Designing a minibinder against a nucleotidyltransferase family protein

The target is a nucleotidyltransferase family protein from Acidimicrobiales.

Target sequence: MTDEAPALDAEAIIAVLNAHGVDYVVIGAFAAHASGAPIPPTLDIDFTPSSSPENLRRIADALRELGARLRVASIPEGVPFDPAPQLIVQMAMLNLTCRYGDFDLAFHPSGTGGFEDLTVHATAVLIGDTRARVASLADVIRSKRAAARPKDLRVLPTLEQYARSRGIELGDTTE

Starting binder sequence: KTYLDAETPEEAYELLVKEVKELKEELDPDDFDKALNEAENAVKALAQKMPGLDLERMLRVIKRYR

Backbone model:
Amino acid sequence: MTDEAPALDAEAIIAVLNAHGVDYVVIGAFAAHASGAPIPPTLDIDFTPSSSPENLRRIADALRELGARLRVASIPEGVPFDPAPQLIVQMAMLNLTCRYGDFDLAFHPSGTGGFEDLTVHATAVLIGDTRARVASLADVIRSKRAAARPKDLRVLPTLEQYARSRGIELGDTTE
Amino acid sequence: KTYLDAETPEEAYELLVKEVKELKEELDPDDFDKALNEAENAVKALAQKMPGLDLERMLRVIKRYR
């Protein structure tokens, strides 16, 4: 029996962010998969946006268009909220759901300096018919190494092996 | 009824304590940690719209489980 969880339409979410001029970098497993890493497709997509005041206002408008709700385990339809820039900053990590699937806004991914750091090596990638800025595989690996959660540690060998096979420098790998 | 449906700050506090305890009993550690992150956001959103809610007190409930 198939799970009733909605499929991720990452292209649609990205298109709304782009239409509002949101500055972001796609991160995490979605970014690694988009770079060709041999990992399963994810059921959600993660972004690190700029925290500039102008970008926070653009994020707020995009979230309103998406009808984004807070994702809470006991409430499958999500919790409505007013995504005012002040609240977005206070949350710093927004777990969201909308009609296109689940997505997160993470302003401070582990091991990174946020948007300004991640944008340095981000590249444009086609997701369906929409372009997105996607974190480099090296930066995804750097962040997972710093987070070091059990799930990160499980996927890291696959990501590191793939990165090395592509000639990507990863820096010191001692734990 | 969840803490998000509370009519007063004290009711919200009491419901949050109950909810977090139930989640710890019901969920694997990884799923519980995710649920705690979600609860922090929900509490922050609630604090913006419920006068008198003590945000730091609410967050301490969640922090005890980390």

All structures and outcomes here come from computational prediction and scoring of the interface, and none has been measured.

1. The binder's Y3, in a loop near its N-terminus, only grazes the target's V72. What does Y3S do? The variant is inferior by the score, and the parent sequence stays. S3 makes no lasting contact with the target, although the binder's D30 now rests against target P150. The ring may help shape the binder's loop, but its faint contact says little about the cause.

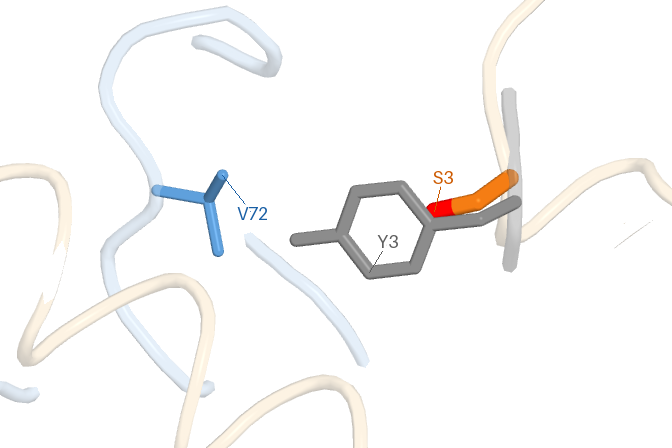
Y3S beside target V72, with the old side chain in gray, the new one in orange and target residues in blue. In every panel, a dashed line is a polar contact in that particular model; some don't hold up in repeat predictions, and the text doesn't count them.

2. What if the same tyrosine, at the edge of target V72, takes a positive charge through Y3R? Predicted affinity falls sharply, so Y3 is kept. The variant cannot be placed on the target with confidence. A long, flexible side chain may be a poor stand-in for whatever support tyrosine provides.

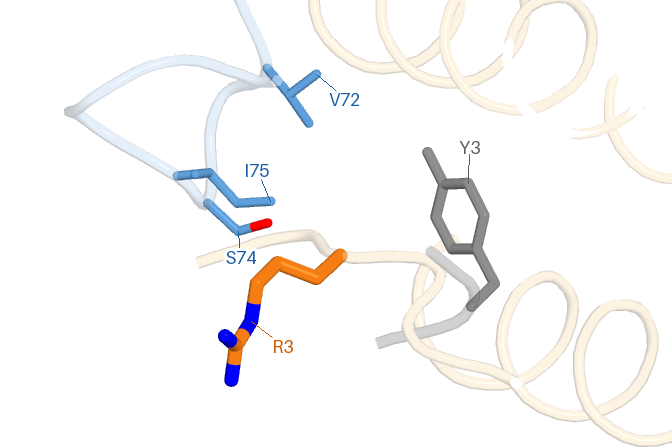
Y3R, laid onto the parent's pose, with target V72, S74 and I75.

3. On the binder's second helix, A45 lightly touches target L70, F81, L87 and M91. How does A45Y fare? It outperforms in silico and becomes the parent sequence. Y45 packs against that whole hydrophobic patch, probably filling space that alanine leaves empty, and binder T2 settles onto target I75. These gains appear to outweigh the loss of binder E38's packing on V72 and of the hydrogen bonds from binder N41 and K44 to the backbone of target M93 and Q90, respectively.

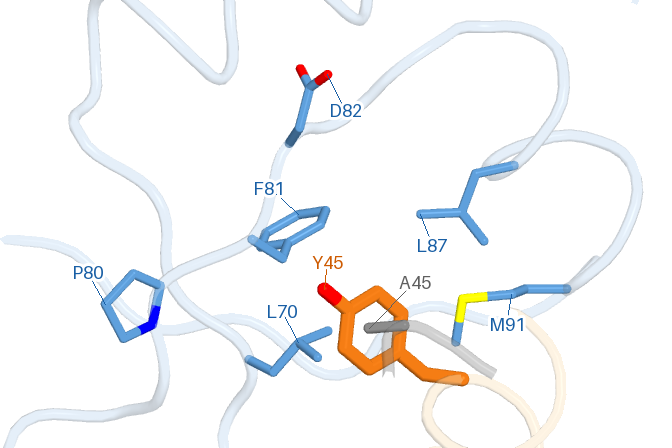
A45Y among target L70, F81, L87 and M91.

4. Binder E38, on the same helix, lies against target R71 and N95 and forms a salt bridge with R71. What follows from E38K? The variant comes out far behind in the prediction, with no reliable binding arrangement, and is dropped. Reversing the charge likely turns attraction to R71 into repulsion.

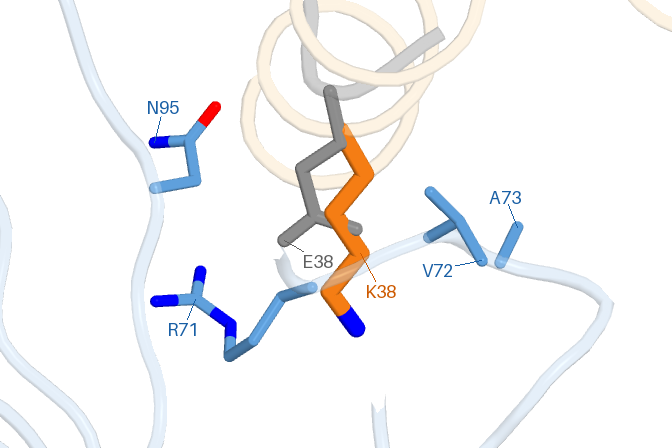
E38K with target R71, V72, A73 and N95.

5. How does E38D, which shortens that partner of target R71 and N95 by one carbon, compare? Predicted affinity rises, and D38 joins Y45 in the parent sequence. Aspartate keeps the packing and salt bridge with R71 and now hydrogen-bonds to N95. Binder K34 gains packing on R71 and a salt bridge with target D102, while binder N41 recovers its bond to the M93 backbone. The shorter acid seems to let this polar cluster fit together more closely.

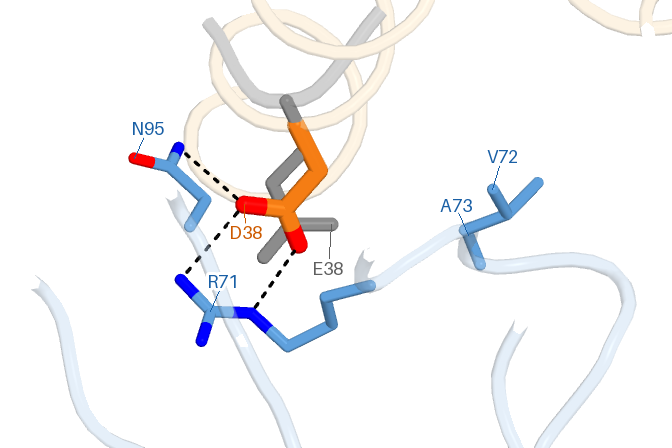
E38D with target R71, V72, A73 and N95.

6. Binder K34, a helical turn away, pairs with target D102 and leans on R71, despite sharing its positive charge. What is the effect of K34T? Predicted affinity decreases steeply, and lysine stays. T34 has no steady partner on the target, and a new backbone hydrogen bond from binder N37 to target N95 does not compensate. Lysine's reach and salt bridge are probably worth more than the repulsion costs.

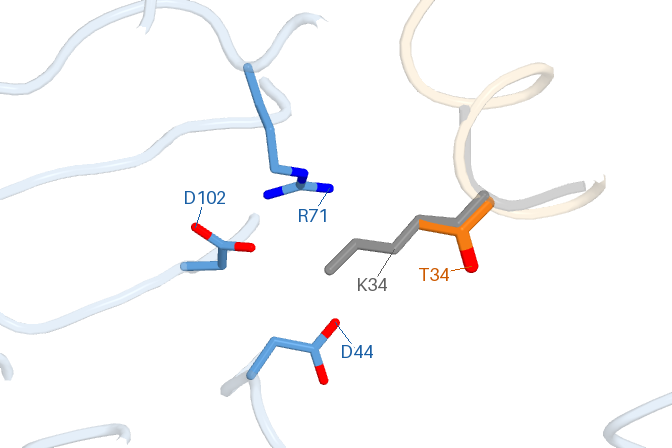
K34T with target D44, R71 and D102.

7. Binder Y45 covers target L70, F81, L87 and M91. What happens with Y45L? This variant underperforms badly in silico and is set aside. Leucine still meets L70 and F81 but loses L87 and M91, while binder N37 gains a backbone hydrogen bond to target N95. Being hydrophobic is apparently not enough: the patch seems to need a side chain broad enough to span it.

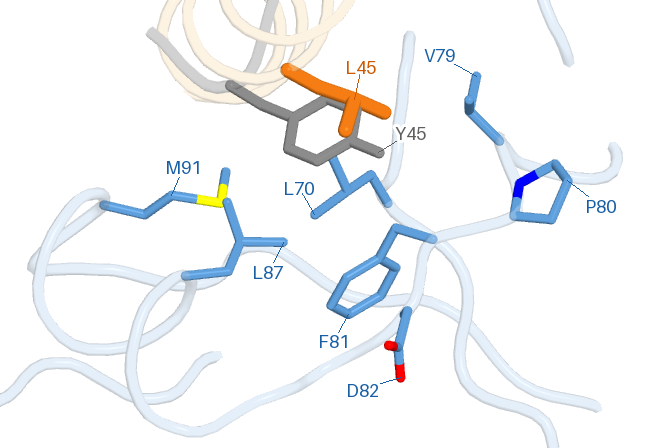
Y45L among target L70, F81, L87 and M91.

8. In the binder's first helix, L23 sits against target A73. Where does L23D leave the design? It ends up far behind in the prediction, with no dependable docked structure, so L23 remains. A carboxylate presumably pays a heavy price for shedding water beside a nonpolar methyl group, and it may also unsettle the binder's helix.

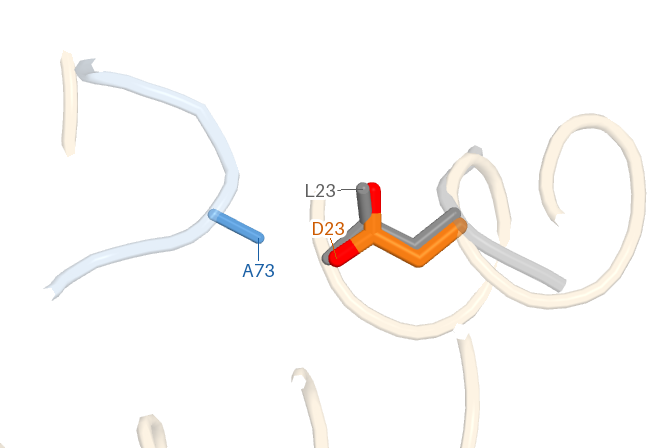
L23D, laid onto the parent's pose, beside target A73.

9. Binder D38 forms a salt bridge with target R71 and a hydrogen bond with N95. What does D38A change? Predicted affinity drops a long way, and aspartate is retained. A38 merely brushes R71, V72 and N95. Binder T2, E19 and K34 lose their packing on target I75, S74 and R71, respectively, while binder D30 picks up target K151 and K34 pairs with target D44. Together with the lysine result, this suggests that a negative charge here anchors the surrounding interface.

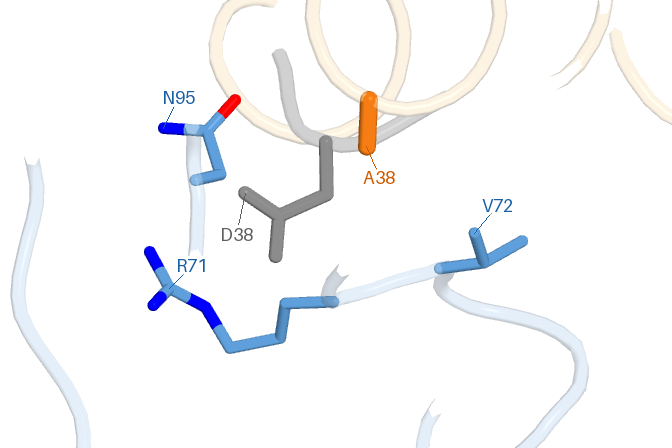
D38A with target R71, V72 and N95.

10. Binder Y3 makes only glancing contact with target V72. How does Y3F, which removes just the hydroxyl, perform? It is markedly inferior by the score and is not carried forward. F3 has no persistent target contact. Since serine keeps a hydroxyl and phenylalanine keeps a ring, yet both lose ground, the whole tyrosine may matter. The interface contacts do not explain why.

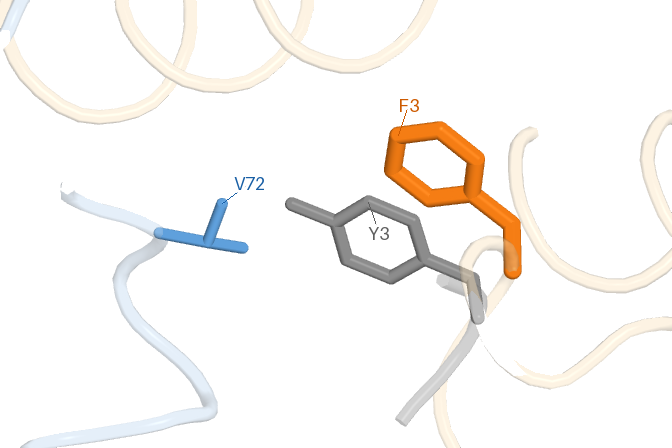
Y3F beside target V72.

11. Next along the binder's loop, L4 packs against target V79. What comes of L4K? Predicted affinity falls heavily and the complex becomes uncertain, so the parent sequence is unchanged. Lysine probably disrupts a greasy contact with valine, which offers nothing to balance its charge.

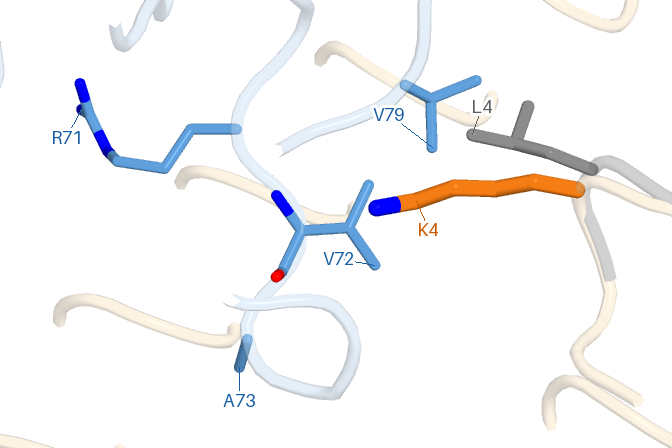
L4K, laid onto the parent's pose, with target R71, V72, A73 and V79.

12. Binder Y13, in the first helix, has no stable contact with the target. What does Y13F do? The variant strongly underperforms in silico, yields no trustworthy placement on the target, and is discarded. Contacts across the interface cannot account for this. The hydroxyl might support the binder's own fold, but that is conjecture.

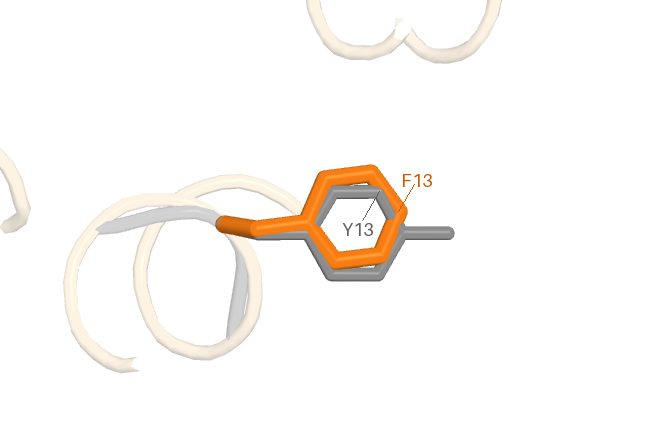
Y13F, laid onto the parent's pose, with no target residue near enough to be drawn.

13. Binder T2, in the N-terminal loop, rests on target I75. How does T2M compare? It comes out ahead in the prediction and becomes the parent sequence, retaining D38 and Y45. M2 packs on the same isoleucine. With the partner unchanged, the gain may reflect a longer, less polar side chain molding itself better to that surface.

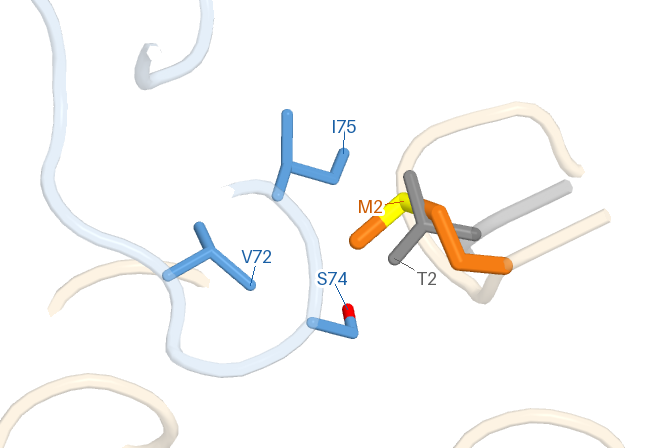
T2M with target V72, S74 and I75.

14. Binder Q48, on the second helix, lies against target L87 and Q90. What results from Q48S? Predicted affinity is essentially unchanged, and the parent sequence keeps Q48. Serine hardly reaches either residue, which suggests that glutamine's contacts here contribute little overall.

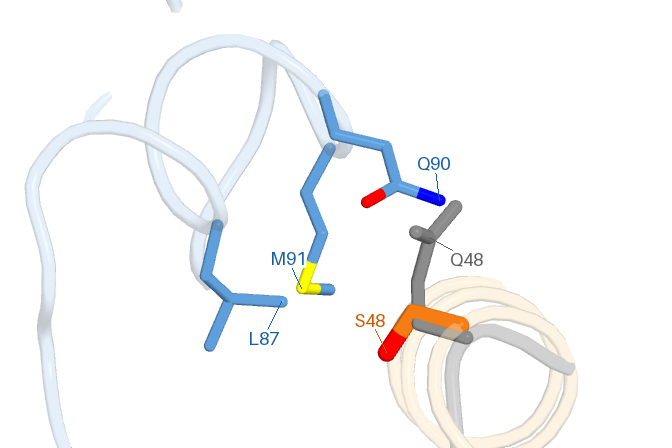
Q48S with target L87, Q90 and M91.

15. What happens when binder Y45, packed against target L70, F81, L87 and M91, undergoes the substitution Y45R? Predicted affinity decreases greatly, no convincing bound structure emerges, and tyrosine stays. Arginine is large, but its charge is likely ill-suited to this hydrophobic patch. Alongside alanine and leucine, it points to a need for both breadth and a largely nonpolar surface.

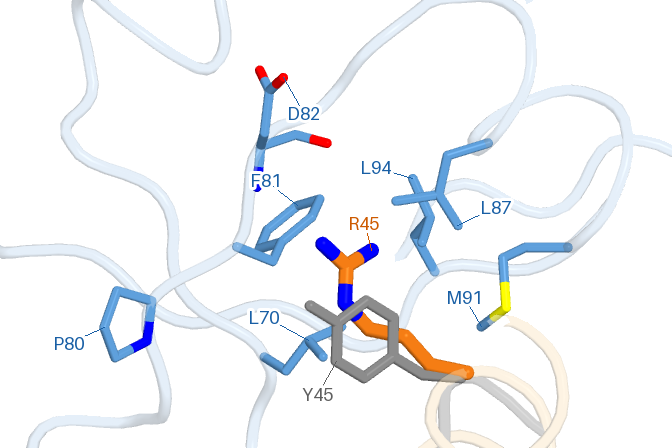
Y45R, laid onto the parent's pose, among target L70, F81, L87, M91 and L94.

The best design carries T2M, E38D and A45Y. It is far superior to the starting binder by the score, and its interface is predicted with confidence.

Final binder sequence: KMYLDAETPEEAYELLVKEVKELKEELDPDDFDKALNDAENAVKYLAQKMPGLDLERMLRVIKRYR

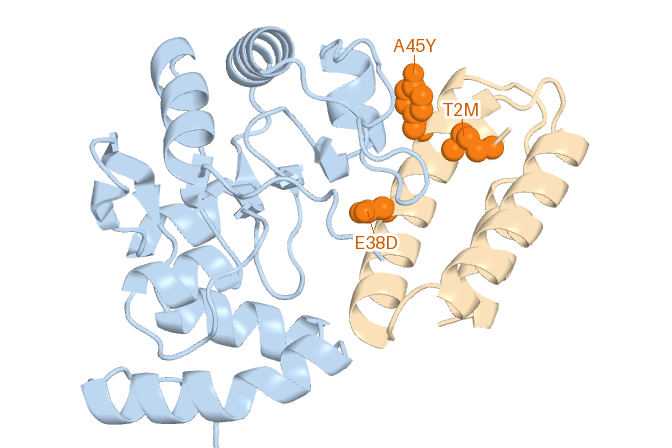
The final complex, with the target in pale blue, the binder in pale orange and the side chains that differ from the start as orange spheres.

The predictions favor a binder whose second helix joins a hydrophobic anchor to a polar cluster. Position 45 does best with a broad aromatic side chain, tyrosine among those tried, spanning target L70, F81, L87 and M91. Position 38 favors an acid, aspartate over glutamate, facing target R71 and N95, and position 34 favors lysine reaching target D102. Nonpolar side chains are preferred along the neighboring target loop: binder M2 on I75, L4 on V79 and L23 on A73.

The final model also shows binder E19 hydrogen-bonding to target S74, D30 pairing with R154, N37 and N41 bonding around M93 and N95, and K44 resting on M91, though no substitution tests these. Position 48 tolerates serine.

The predictions argue against charged side chains at binder positions 4, 23 and 45, smaller ones at 34 and 45, and loss of the acid at 38. They also favor keeping binder Y3 and Y13, even though these make little or no contact with the target.